Q: How does a small protein grip a site where greasy leucine and phenylalanine side chains sit among amides, charges and loop backbone? It has to cover the nonpolar parts without stranding the polar ones. The target is an OmpH family outer membrane protein from Flavobacteriaceae, possibly one domain of it, and the binder is a 65-residue minibinder.

Target: MKNIILVMALVFSTTLFGQDPILQKDAPQLQKKAFDITEKYNAQLALDGKQVILFEKKVEEFLIRREKIEKELKGRDKLNALFNLQTQETLEMNNILTRPQLDLYKQIKQEIQPLATVDN

Starting binder: MSEAERIIAEMRALVQEVREQEGEIYPPQVVFFAEHSLSLAEQEPDKAEQFYKNLQKVVELARQP

Computed backbone of the complex, before any changes:
Amino acid sequence: MKNIILVMALVFSTTLFGQDPILQKDAPQLQKKAFDITEKYNAQLALDGKQVILFEKKVEEFLIRREKIEKELKGRDKLNALFNLQTQETLEMNNILTRPQLDLYKQIKQEIQPLATVDN
Amino acid sequence: MSEAERIIAEMRALVQEVREQEGEIYPPQVVFFAEHSLSLAEQEPDKAEQFYKNLQKVVELARQP
Repeated sequence: MKNIILVMALVFSTTLFGQDPILQKDAPQLQKKAFDITEKYNAQLALDGKQVILFEKKVEEFLIRREKIEKELKGRDKLNALFNLQTQETLEMNNILTRPQLDLYKQIKQEIQPLATVDN
Repeated sequence: MSEAERIIAEMRALVQEVREQEGEIYPPQVVFFAEHSLSLAEQEPDKAEQFYKNLQKVVELARQP
């Protein structure tokens, strides 16, 4: 009895975490933006071919999440959400980048992907 | 004084305000962002206007309740 209940709880946990509709959303305009951003980083990080692919997909994933924050929040709540998102993106880049690349990524991120921009 | 030097002087004043109100209006992350923005503008003066505009937007968001 206990083992069956534990196994069912684990299955529920993995299925909930294994599917994120936001991560599967395909937004062509955000794909182009992710490519352009990745090219700017690659000019300084010297990404290898596998890193470029993974980095670009990670950037696109976080552009989708950022778009939702921009649409749904404002003021200080938006600012706090953007800081948290940036922190999470940086943590996930640790799985893609070497330590020297990650240190430089953190240093140049504010220029390439500023926390907030004004409309031009 | 050049346009970039004028912008950087304005950025220094804004960064000083942000530092002075850390923990009241501006969380530590905003203070870090402001200081880093000024450093970037000083390193790349031809981009100072964009760094300043971005800093102003962050400060604006932080001031809203």

A: Every structure and outcome here is a computed prediction, with nothing measured in an experiment. Each design is built on the running best, initially the starting binder. Target residues are identified as such, and all others belong to the binder.

Q: The first design swaps loop residue Glu44 to Val and Leu61, in helix 3, to Ser. Where does it land relative to the running best?

A: The starting binder has no reliable placement on the target, so neither old residue has assignable contacts. The design is predicted to land below it. Its placement is uncertain too, and the two swaps cannot be separated.

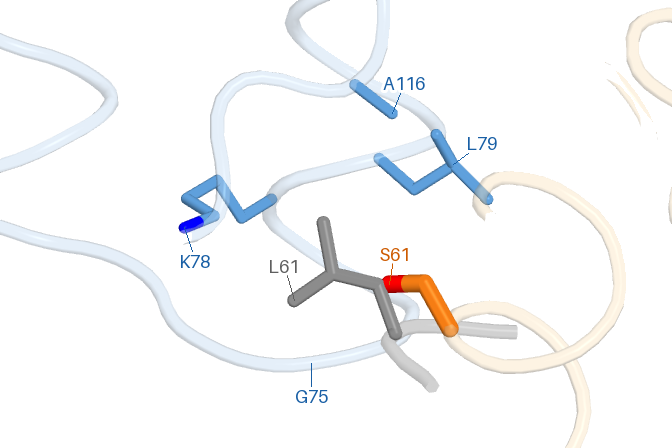
Leu61 to Ser, with the old side chain gray, the new one orange, and target Gly75, Lys78, Leu79 and Ala116 blue. Dashes in these pictures mark polar contacts in a single prediction; only those that persist from model to model count as bonds in the text.

Q: What is the expected outcome of Leu40 to Gln, in helix 2, with Leu61 to Gln?

A: Neither leucine has a known partner, and binding is likely impaired. No dependable pose emerges. Losing nonpolar surface could hurt either the binder's fold or its interface.

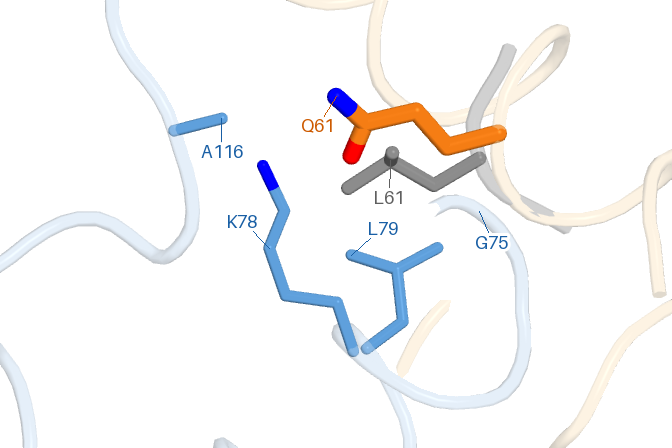
Leu61 to Gln, with target Gly75, Lys78, Leu79 and Ala116.

Q: Is Leu61 to Arg, alone, bad news for binding?

A: Yes, the prediction is worse, again with no trustworthy contacts before or after. This swap is isolated, so it suggests that position 61 suits leucine better than a long, charged side chain.

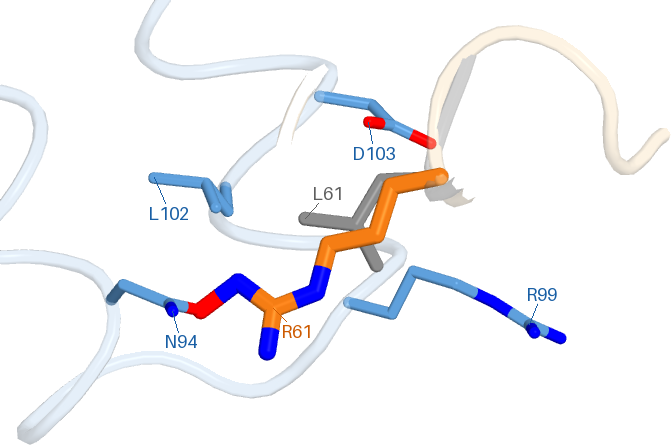
Leu61 to Arg, with the old binder laid onto the new pose beside target Asn94, Arg99, Leu102 and Asp103.

Q: Where does Ala62 to Gln, next door in helix 3, land?

A: The alanine's partners are unknown, and the design is predicted to fall below the running best. It has no settled pose to explain why. The starting binder stays.

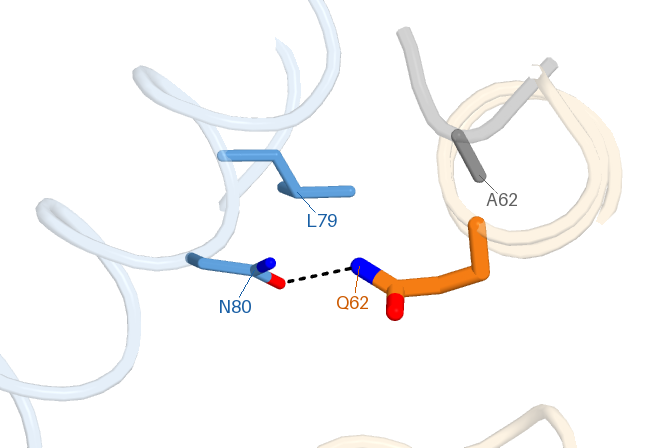
Ala62 to Gln, with target Leu79 and Asn80.

Q: What is expected from Phe33 to His, in helix 2?

A: Phe33 has no assignable contacts. Binding is likely improved by a large margin, and this becomes the running best. The binder now has a defined pose, with His33 against target Phe83, Gln110 and Leu115. Histidine keeps a flat ring but adds polar nitrogens, which plausibly suits a spot where two nonpolar side chains meet an amide.

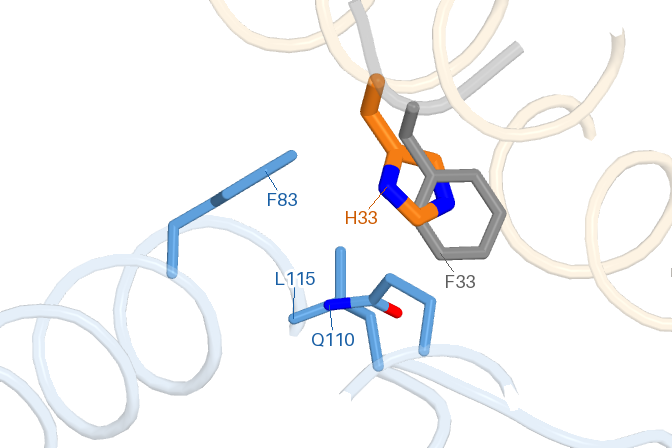
Phe33 to His, with target Phe83, Gln110 and Leu115.

Q: Is Pro65 to Leu, at the binder's tail end, bad news?

A: Pro65 only grazes target Arg76. Yes, predicted binding is far worse. Leucine grazes the same residue, while Gln50 loses a hydrogen bond to the backbone of target Glu111. These small changes do not explain so large a drop.

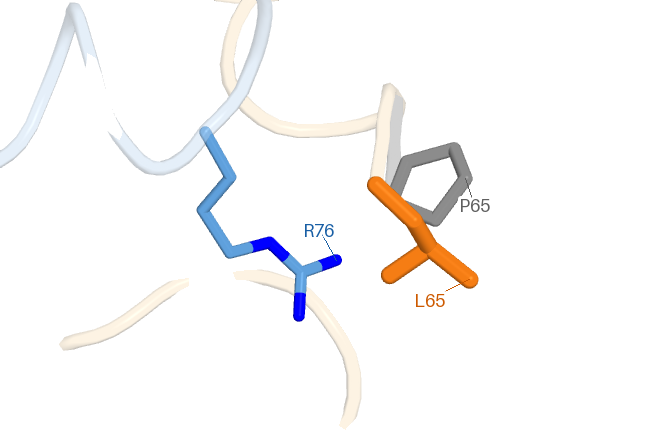
Pro65 to Leu, with target Arg76.

Q: Where does the loop swap Ile25 to Val land?

A: Ile25 has marginal contact with target Arg76. The design is predicted to be on par, so the swap is not kept. The backbone of Val25 hydrogen-bonds to that arginine and His36 bonds to the backbone of target Gln107, but Gln50 loses its bond to target Glu111. The gains and loss may cancel.

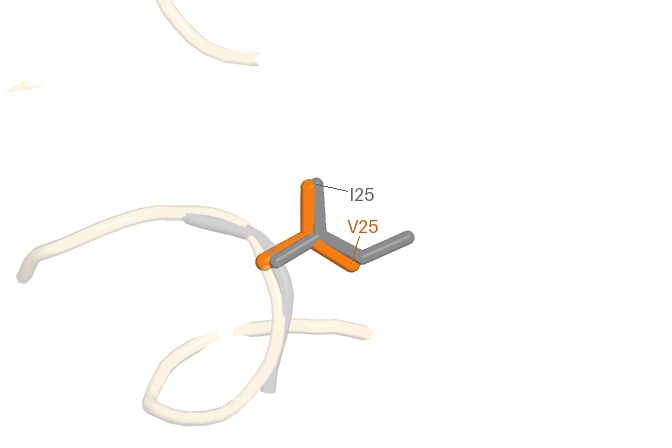
Ile25 to Val, with no target residue close enough to be drawn.

Q: What is the expected result of Val58 to Ala, in helix 3?

A: Val58 nestles against target Leu79 and Leu115. Binding is likely much impaired. Alanine only brushes target Leu79 and Ala116, and a new contact between Asn54 and target Ala116 does not compensate. Valine's branched side chain probably fills a nonpolar space that a methyl group leaves open.

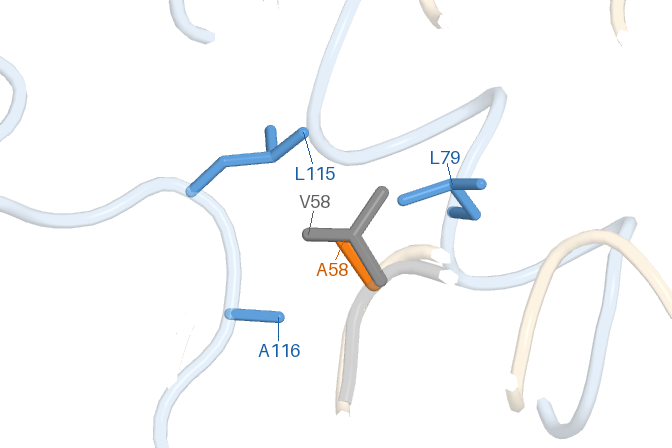
Val58 to Ala, with target Leu79, Leu115 and Ala116.

Q: Is it bad news to swap Ser37 to Ala in helix 2 and Lys57 to Ala in helix 3?

A: Ser37 has no consistent partner, while Lys57 lies against target Ala116 and Thr117. No, the prediction is good news, and both swaps join the running best. Ala37 lightly touches target Gln110, and Ala57 keeps the lysine's partners. His33 gains side-chain and backbone hydrogen bonds to target Gln110, and His36 bonds to the backbone of target Gln107, though Gln50 loses its bond to target Glu111. Small, helix-favoring alanines may help the binder settle, but neither swap can take the credit alone.

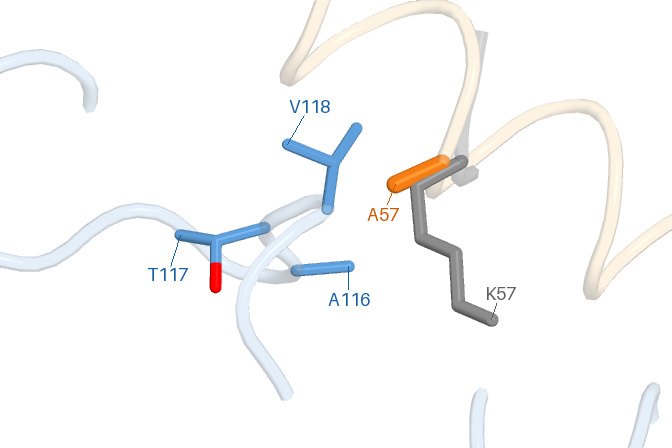
Lys57 to Ala, with target Ala116, Thr117 and Val118.

Q: Where does Asn54 to Phe, in helix 3, land?

A: Asn54 rests against target Thr117. The design is predicted to land far below the running best, and it no longer has a reliable pose. A bulky ring may not fit beside this target loop.

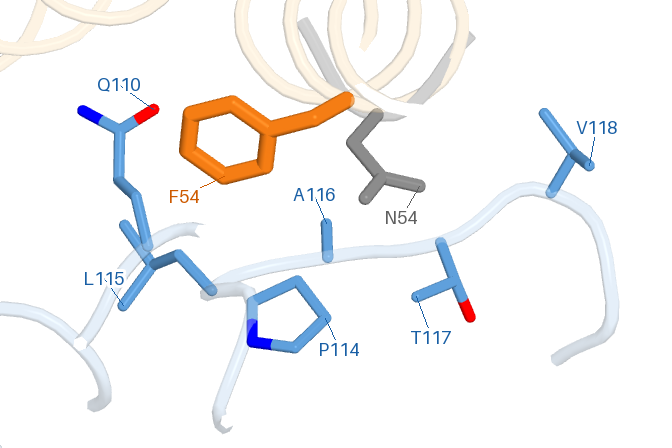
Asn54 to Phe, laid onto the earlier pose near target Gln110, Pro114, Leu115, Ala116 and Thr117.

Q: What is expected from the loop swap Lys47 to Arg?

A: Lys47 touches target Glu111 and forms a salt bridge with it. Binding is likely impaired. Arginine keeps both interactions, but target Gln110 loses its hydrogen bonds with His33 and its packing with His36. The broader charged group may nudge helix 2 out of position, so preserving a charge need not preserve the surrounding fit.

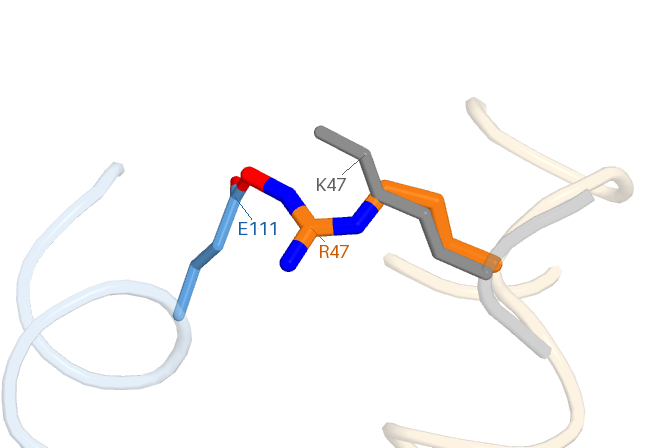
Lys47 to Arg, with target Glu111.

Q: Is Val30 to Trp with His33 to Gln, both in helix 2, bad news?

A: Both old residues touch target Phe83, and His33 also contacts target Leu115 and bonds to target Gln110. Yes, predicted binding is far worse. Trp30 lies against target Leu79 instead, while Gln33 keeps the histidine's partners but loses its backbone hydrogen bond. Glu22 gains a salt bridge to target Arg76, yet His36 leaves target Gln107 and Asn54 leaves target Thr117. The large indole may shift the binder, though either swap could be responsible.

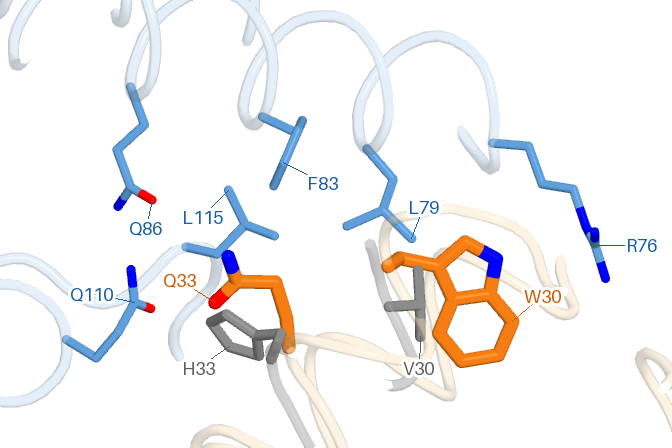
His33 to Gln and Val30 to Trp, with target Arg76, Leu79, Phe83, Gln110 and Leu115.

Q: Where does Gln29 to Arg, in helix 2, land?

A: Gln29 leans on target Phe83. The design is predicted to land above the running best and replaces it. Arg29 keeps that contact and adds hydrogen bonds to target Asn80 and Asn84. Its length probably lets it lie along the ring while its tip donates bonds to the two amides.

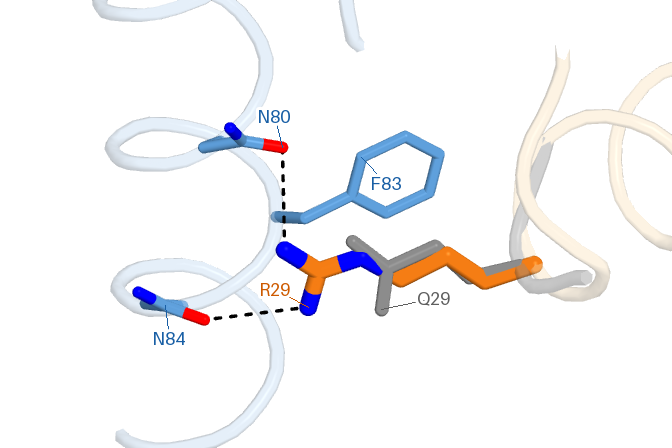
Gln29 to Arg, with target Asn80, Phe83 and Asn84.

Q: What is the expected outcome of Asn54 to Arg?

A: Asn54 now sits against target Pro114. Binding is likely much impaired, and the placement becomes uncertain. Since an aromatic and a charged replacement fare alike here, excess size is a plausible common cause.

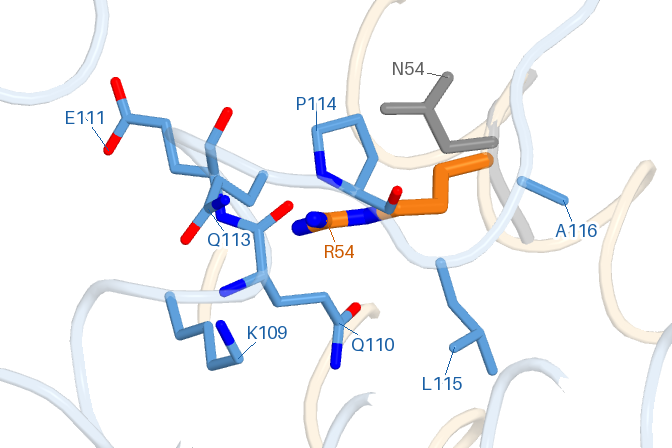
Asn54 to Arg, laid onto the earlier pose near target Gln110, Glu111, Pro114 and Leu115.

Q: Is Glu44 to Asn with Pro65 to Tyr bad news?

A: Glu44 sits near another negative charge, target Glu111, and Pro65 skims target Arg76. Yes, predicted binding is worse. Asn44 has no stable partner and Tyr65 rests against the arginine, but His33 loses its hydrogen bonds to target Gln110, and His36 its bond to target Gln107. Those losses may outweigh any relief of repulsion, and cannot be assigned to one swap.

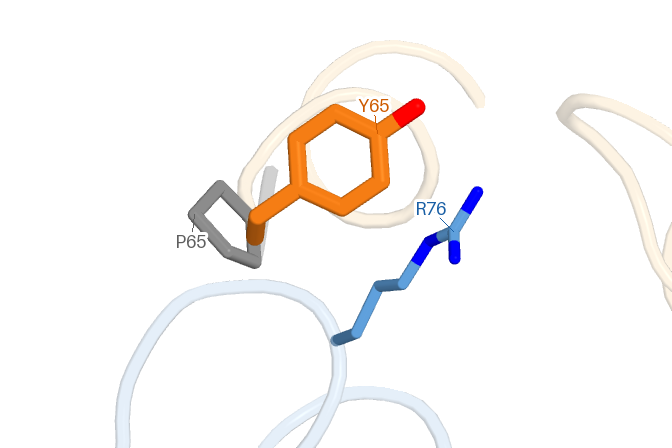
Pro65 to Tyr, with target Arg76.

Q: Where does Leu61 to Phe land?

A: In the running best, Leu61 fits against target Gly75, Lys78 and Leu79, and shares a backbone-to-backbone hydrogen bond with target Arg76. The design is predicted to land far below. The binder adopts a different pose, with Phe61 on target Gly49 and Lys50. Being nonpolar is apparently not enough, and leucine's shape seems to matter too.

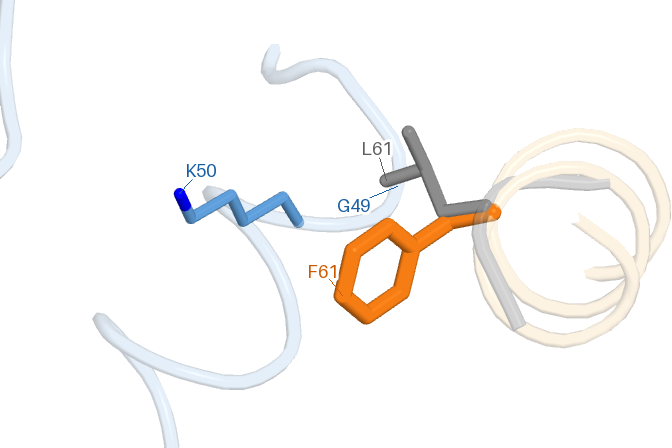
Leu61 to Phe, with the old binder laid onto the new pose beside target Gly49 and Lys50.

Q: What is expected from Arg29 to Tyr with Glu44 to Asp?

A: Arg29 touches target Phe83 and bonds to target Asn80 and Asn84, while Glu44 is near target Glu111. Binding is likely comparable, so the running best stays. Tyr29 covers target Leu79 and Phe83 and bonds to target Asn80, and Asp44 has no lasting contact. Val58 gains contact with target Ala116, but Val30 and His33 come away from target Phe83. This looks like an even trade, although one swap could mask the other.

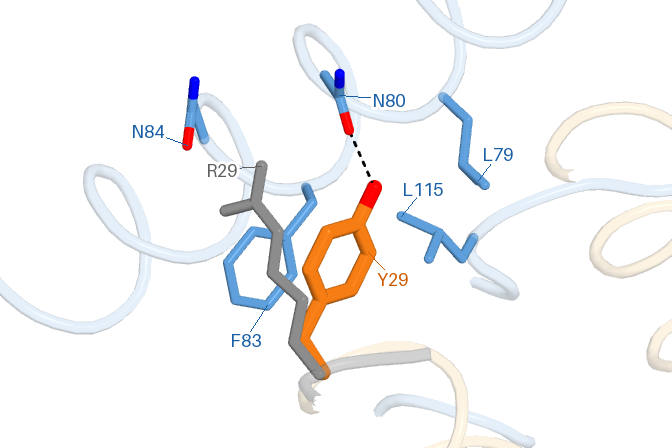
Arg29 to Tyr, with target Leu79, Asn80, Phe83 and Asn84.

Q: Is Glu44 to Asp with Gln64 to Ser, in the tail, bad news?

A: Glu44 lies near target Glu111, while Gln64 touches target Gly75 and bonds backbone to backbone with target Arg76. No, the prediction is good news, and both swaps are kept. Ser64 retains the backbone bond without the glycine contact. The shorter Asp44 no longer sits close to the target's glutamate, which may ease repulsion, but neither swap appears alone.

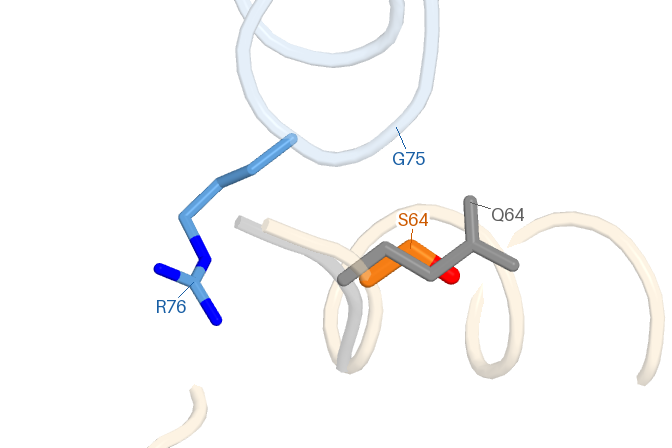
Gln64 to Ser, with target Gly75 and Arg76.

Q: Which design is best overall?

A: That one. It carries Gln29 to Arg, Phe33 to His, Ser37 to Ala, Glu44 to Asp, Lys57 to Ala and Gln64 to Ser. It is predicted to bind far better than the start, with a confidently modelled interface.

Its sequence: MSEAERIIAEMRALVQEVREQEGEIYPPRVVFHAEHALSLAEQDPDKAEQFYKNLQAVVELARSP

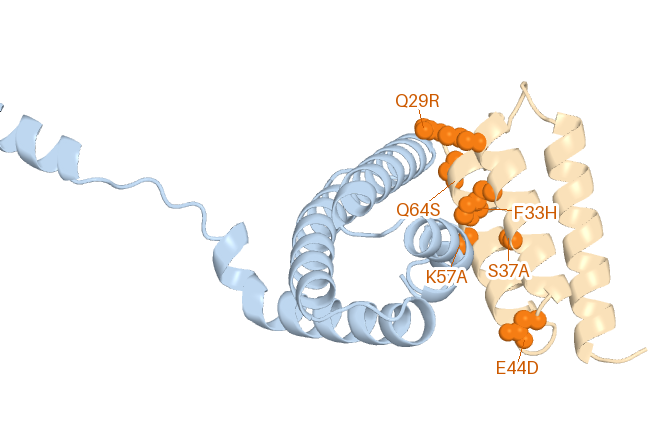
The whole final complex, with the target pale blue, the binder pale orange and the side chains that differ from the start as orange spheres.

Q: What does this target want from a binder?

A: On helix 2, the predictions favor side chains that both pack and hydrogen-bond: His33 among target Phe83, Gln110 and Leu115, and Arg29 reaching along target Phe83 to target Asn80 and Asn84. Val30, His36 and Leu40 complete that face.

On helix 3, they favor branched, nonpolar Val58 and Leu61 around target Leu79, and compact Asn54 beside target Pro114. Lys47 pairs with target Glu111, which Gln50 and Phe51 also contact, while the backbone at positions 61, 62 and 64 holds target Arg76. Ala37 with Ala57, and Asp44 with Ser64, are supported only as pairs.

The predictions disfavor bulk at 54, alanine at 58, polar or aromatic replacements at 61, glutamine at 62, arginine at 47 and leucine at 65. They also argue against gaining a contact at the expense of the histidines' hydrogen bonds to the target.